Side-chain replacements in a minibinder against excisionase

Our target is excisionase, taken here as this sequence: MTLLTAQEIMQKYHYKKSTFYERRKECLLSDYQDAVILDGKTLINERRWEEFIQYRSEKKKRKLMGID

We start from a minibinder of 80 residues: GLSFTFHQMSREKNILRVTLTIDGRRYSAYGRDGKLMIQEIDENGNTSPVRELSKDDIKRALGPDMELARLLIDIIEAAQ

A model of the two together, with the target as the first chain:
Amino acid sequence: MTLLTAQEIMQKYHYKKSTFYERRKECLLSDYQDAVILDGKTLINERRWEEFIQYRSEKKKRKLMGID
Amino acid sequence: GLSFTFHQMSREKNILRVTLTIDGRRYSAYGRDGKLMIQEIDENGNTSPVRELSKDDIKRALGPDMELARLLIDIIEAAQ
């Protein structure tokens, strides 16, 4: 299990600080909230975060296909 | 420093409710009308009266960049 800090996630995915915290908020509101561990600071389960990112991508694809 | 742990966020009757521990005390919180509604939960599951905190109250008490302040504001904004 790989835990990354907020800074490490921002560096890995090239997120601005505001983008990361918006995505953290979105993640906390999803079935993937366990990707986010708040214990004095933010730690991210890398594997679950990748699954959350994949979920976001699939959700966008379904919206586009529904428009067709 | 202030210690906190996020435990769970769940939705019931269209209300997003969060449980967390702050400095060893357990709380339940949700957003309503642009404010944080928060109450303490004791060892037996009994709740304190609900307290209301505005976003400004949270920012002044904790600073806008503190991790706990960001979480509490997210709870408020998620309910809007």

The site has a strand side and a helical side. The binder's first strand runs along target residues L38 to G40, with backbone hydrogen bonds between them. Its second helix faces the target's Y21 and the positively charged R24 and K25, while the target's L28, L29 and L38 offer a hydrophobic surface nearby.

All the structures and changes in binding here come from computation, and none from measurement. Each variant carries one replacement in the binder and is compared with the template, meaning the best design so far.

We begin in the second helix with E67->H, which is expected to weaken the complex greatly. In the template, E67 forms a salt bridge with the target's R24, hydrogen bonds to its Y21 and T42, and rests against Y21 and K41. With histidine, the binder cannot be placed reliably. Histidine is mostly neutral and differently shaped, so it probably cannot sustain this polar network.

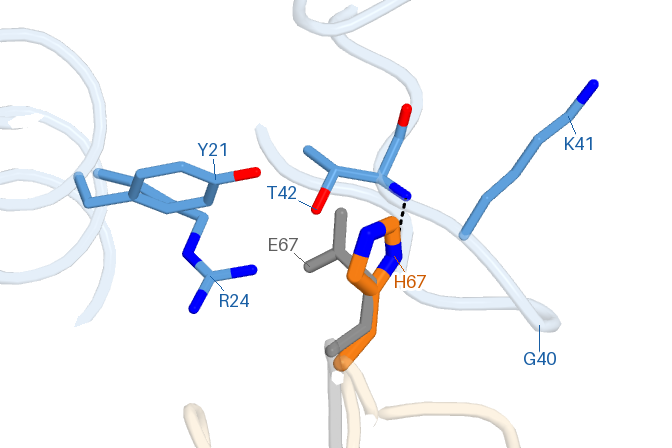
E67->H, with the old side chain in gray, the new one in orange, and target residues Y21, R24, K41 and T42 in blue. In every panel, a dashed line is a polar contact in that particular model; the text goes by what most predictions agree on, which may be fewer bonds.

Putting D74->E into the same helix should make binding weaker. D74 pairs with the target's R24 and lies against its K25, whereas the variant has no dependable bound structure. Glutamate keeps the charge and adds one methylene group, which suggests that reach matters here as well as charge.

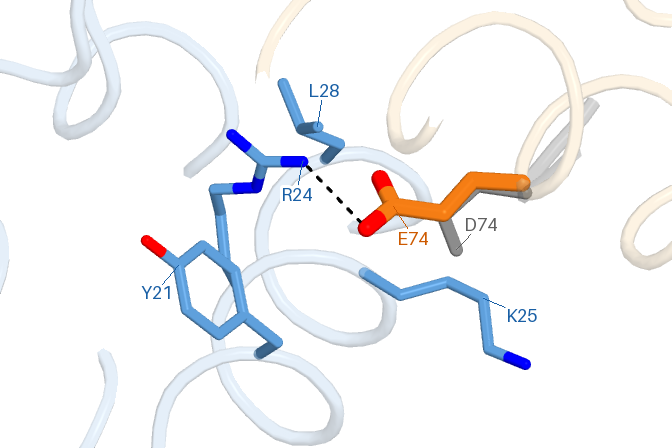
D74->E beside target residues Y21, R24, K25 and L28.

With F6->V, in the first strand, the predicted association improves greatly. Phenylalanine touches the target's L28 and L38. Valine gives up L28 but keeps both the packing and the backbone hydrogen bond with L38. Farther along, the binder's M9 gains packing against the target's Q33, and the binder's R11 now meets the target's L29 and hydrogen bonds to its backbone. A smaller, beta-branched residue may let the whole strand settle better. This variant becomes the template.

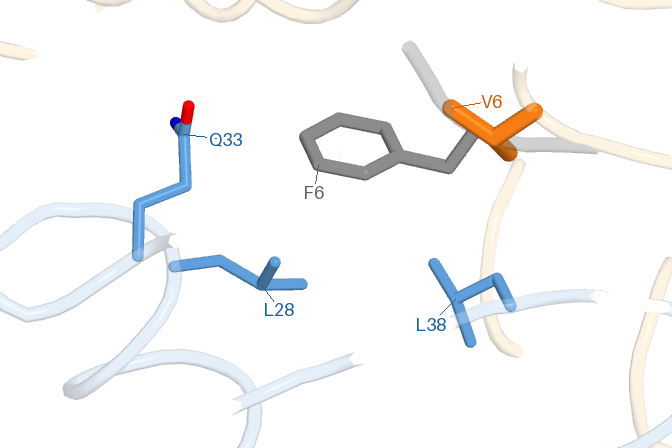
F6->V with target residues L28, Q33 and L38.

The computed effect of A78->I, judged against that template, is about neutral. Alanine, near the end of the second helix, touches the target's L29, and isoleucine reaches its K25 as well. Meanwhile L16, in the binder's second strand, loses contact with the target's L28 and L29. Gain and loss may cancel, and A78 stays.

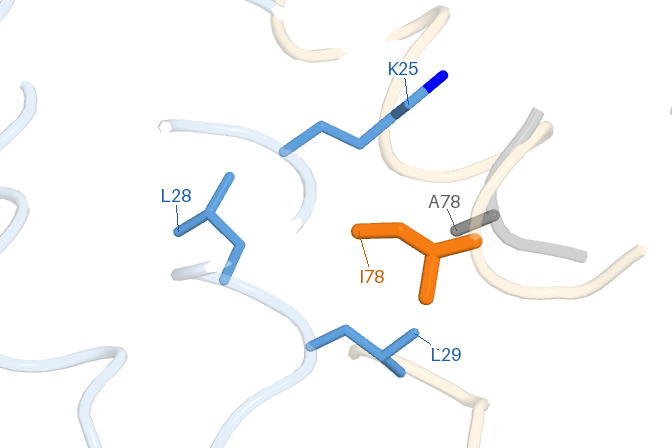
A78->I facing target residues K25, L28 and L29.

Back at position 67, E67->I is expected to weaken the complex severely. No trustworthy bound arrangement emerges. An isoleucine side chain can offer neither the salt bridge to the target's R24 nor the hydrogen bonds to its Y21 and T42, and hydrophobic bulk appears to be no substitute.

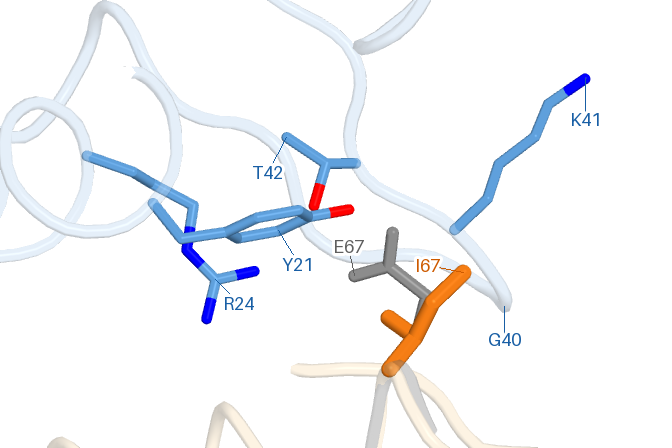
E67->I, overlaid on the template's pose, with target residues Y21, R24, K41 and T42.

Adding D74->Q to the binder should make binding much weaker. Glutamine is longer than aspartate and lacks the charge that pairs with the target's R24. Either difference could matter, but the variant's placement is too uncertain to show its contacts.

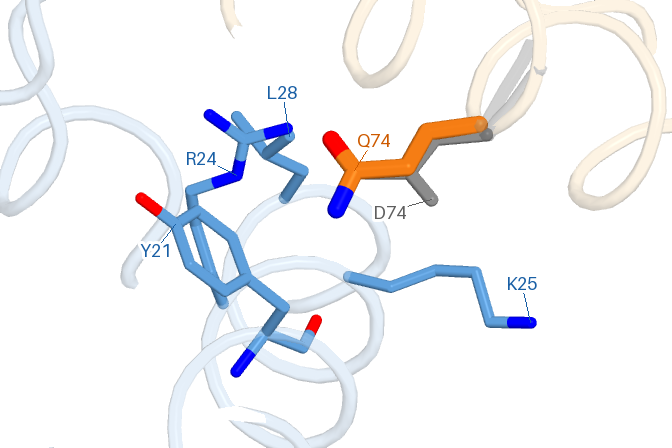
D74->Q, overlaid on the template's pose, with target residues Y21, R24, K25 and L28.

With L71->F, in the second helix, the modelled association improves. Leucine contacts the target's L38, while phenylalanine spans both L38 and L28. The larger ring plausibly covers this hydrophobic patch more fully. Notice that L28 is the very residue that binder position 6 stopped touching. We carry F71 forward alongside V6.

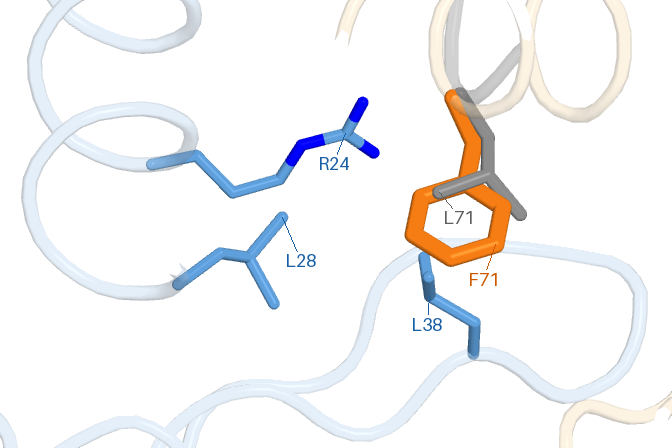
L71->F among target residues R24, L28 and L38.

The predicted effect of S10->D, in the first strand, is essentially neutral. Serine only grazes the target's Q33, and aspartate makes no lasting contact, so there seems little to lose or gain. The template keeps S10.

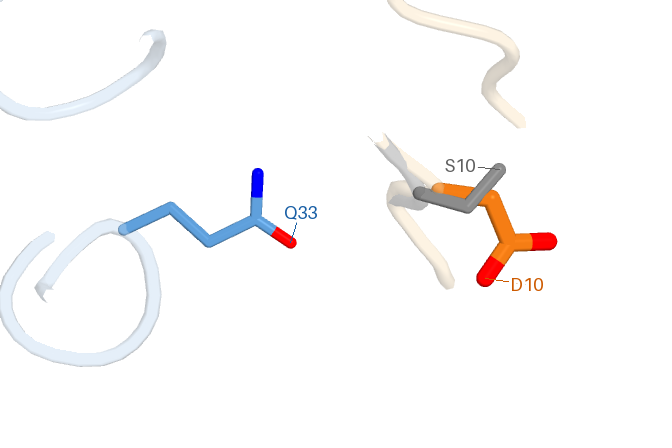
S10->D near the target's Q33.

Earlier in that strand, F4->W is expected to strengthen the complex. Tryptophan preserves the packing against the target's L38 and G40 and the backbone hydrogen bond with G40, and it extends to the target's K41. The binder's E67 loses its own contact with K41, but the broader ring apparently more than compensates. W4 joins V6 and F71 in the template.

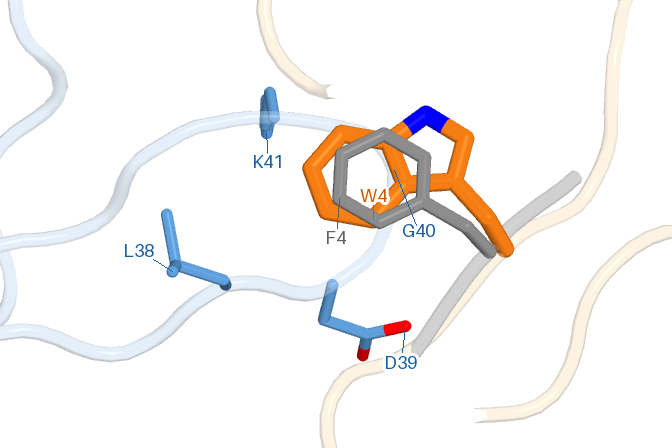
F4->W alongside target residues L38, D39, G40 and K41.

Making the replacement W4->K should leave binding far weaker. Where tryptophan lies across the target's L38, G40 and K41, lysine yields no convincing bound structure. A flexible chain is likely a poor stand-in for a flat ring, and its positive charge may be unwelcome beside the target's K41.

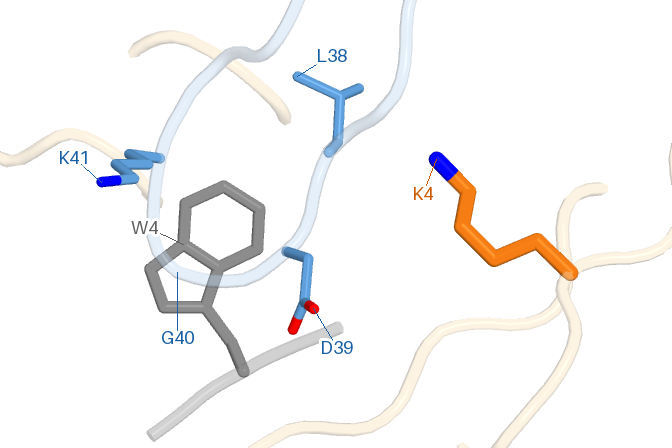
W4->K, overlaid on the template's pose, with target residues L38 to K41.

With A78->Q, the predicted association deteriorates sharply. Glutamine still touches the target's L29, as alanine does, but the binder's R11 loses its packing against the target's L29 and S30 and its salt bridge with D31. A longer polar side chain here may disturb the neighbouring part of the interface.

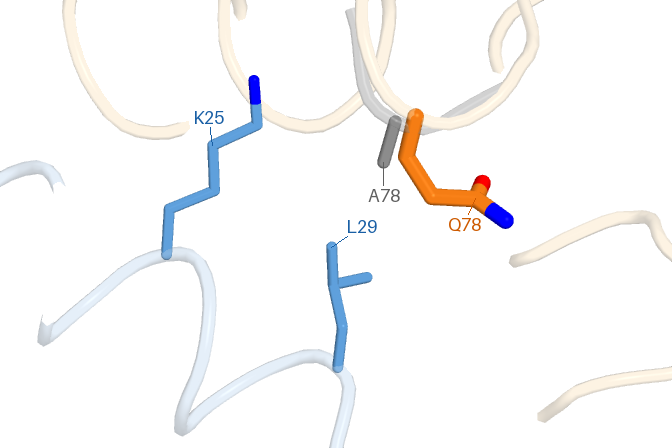
A78->Q with target residues K25 and L29.

The effect of A78->N on computed binding is a large reduction. Contact with the target's L29 again survives, while the binder's R11 parts from the target's S30, and the binder's L16 from the target's L28. Since isoleucine is tolerated on an earlier template, size alone is an unlikely explanation. A polar amide may be poorly suited to this leucine surface.

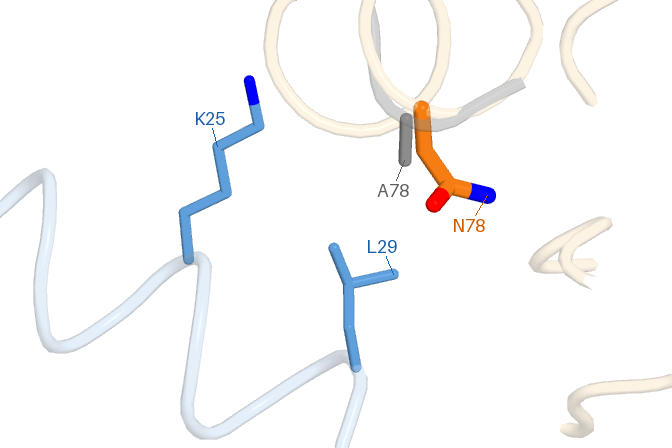
A78->N with target residues K25 and L29.

Returning to the first strand, M9->S is expected to weaken the complex. Methionine lies against the target's L28 and Q33, and serine trades that packing for a hydrogen bond to Q33. The bond, which has to compete with water, probably does not repay the lost hydrophobic contact.

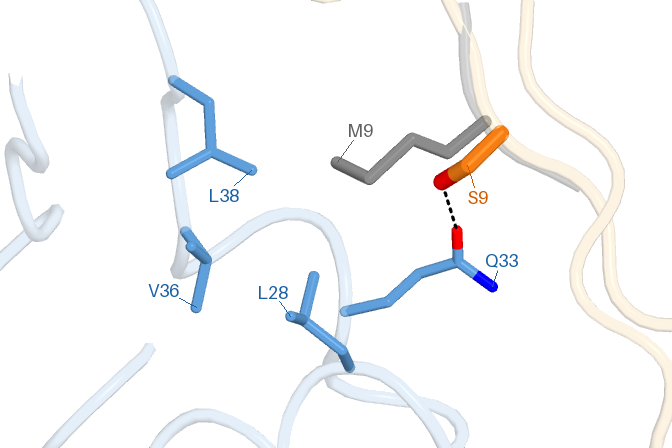
M9->S among target residues L28, Q33, V36 and L38.

Introducing N14->V, in a binder loop, should make binding much weaker. Both side chains only brush the target's L29, and elsewhere the binder's W4 loses contact with the target's K41. These contacts hardly explain so large an effect. Asparagine can adopt turn conformations that valine resists, so the loop's shape is one possible cause.

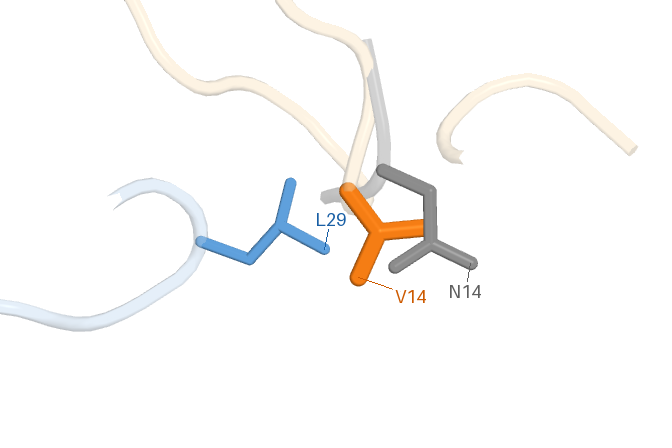
N14->V near the target's L29.

With S10->V, the modelled association seems to hold. Serine's marginal contact with the target's Q33 gives way to no persistent contact, and the binder's L16 slips off the target's L28 without evident cost. As with aspartate, this position appears to contribute little, and the template is unchanged.

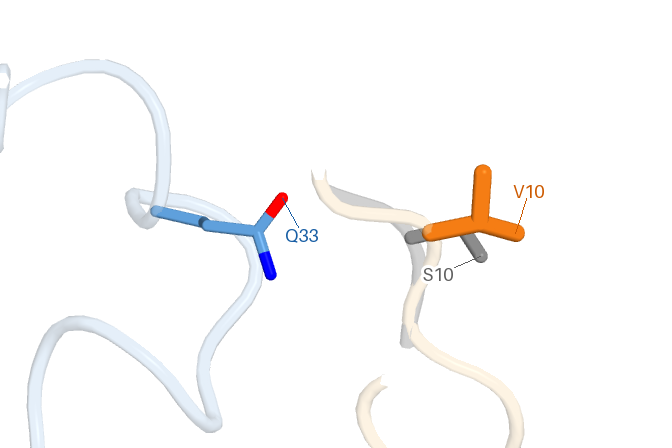
S10->V near the target's Q33.

The predicted effect of D74->Q, now on the template containing W4 and F71, is a reduction in binding. This time we can see the contacts. Glutamine hydrogen bonds to the target's R24 and to the backbone of its Y21, and still rests against K25. Those bonds apparently fall short of the salt bridge they replace, so D74 remains.

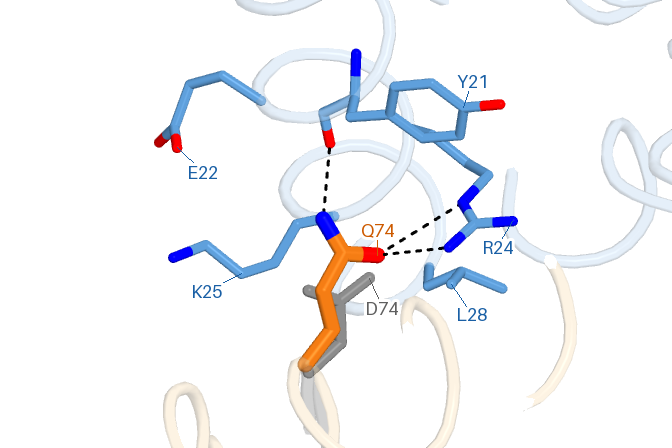
D74->Q with target residues Y21, E22, R24, K25 and L28.

The best design of the series combines F4->W, F6->V and L71->F. It has a confidently modelled interface and is predicted to bind far better than the starting design.

Here is its sequence: GLSWTVHQMSREKNILRVTLTIDGRRYSAYGRDGKLMIQEIDENGNTSPVRELSKDDIKRALGPDMELARFLIDIIEAAQ

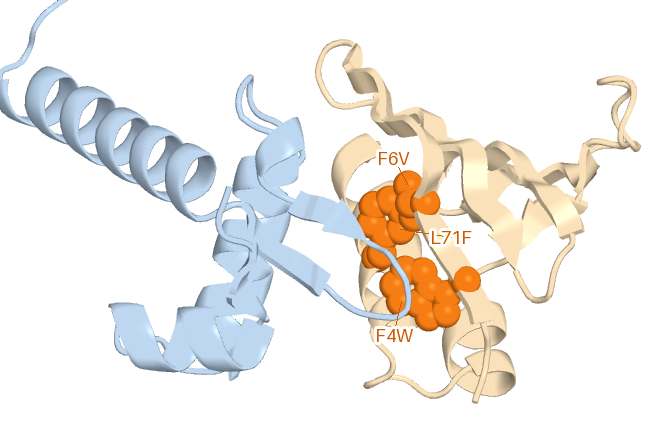
The whole final complex, with the target in pale blue, the binder in pale orange, and the binder's W4, V6 and F71 as orange spheres.

So what does this target want from a binder? Along the first strand, the predictions favor a broad aromatic ring at position 4, covering the target's L38, G40 and K41, and a compact valine at position 6, with the backbone pairing intact. Over the target's leucine patch, they favor phenylalanine at binder position 71 and a long nonpolar side chain at 9. The binder's R11 and L16 also contact this region, though neither is varied here.

Facing the target's R24, the predictions favor acidic residues of a particular reach, glutamate at binder position 67 and aspartate at 74. Position 78 does best when nonpolar, with alanine sufficient, and position 10 tolerates both replacements tried. What they advise against in the binder is removing either acid, lengthening the one at 74, or placing lysine at 4, serine at 9, valine at 14 or an amide at 78.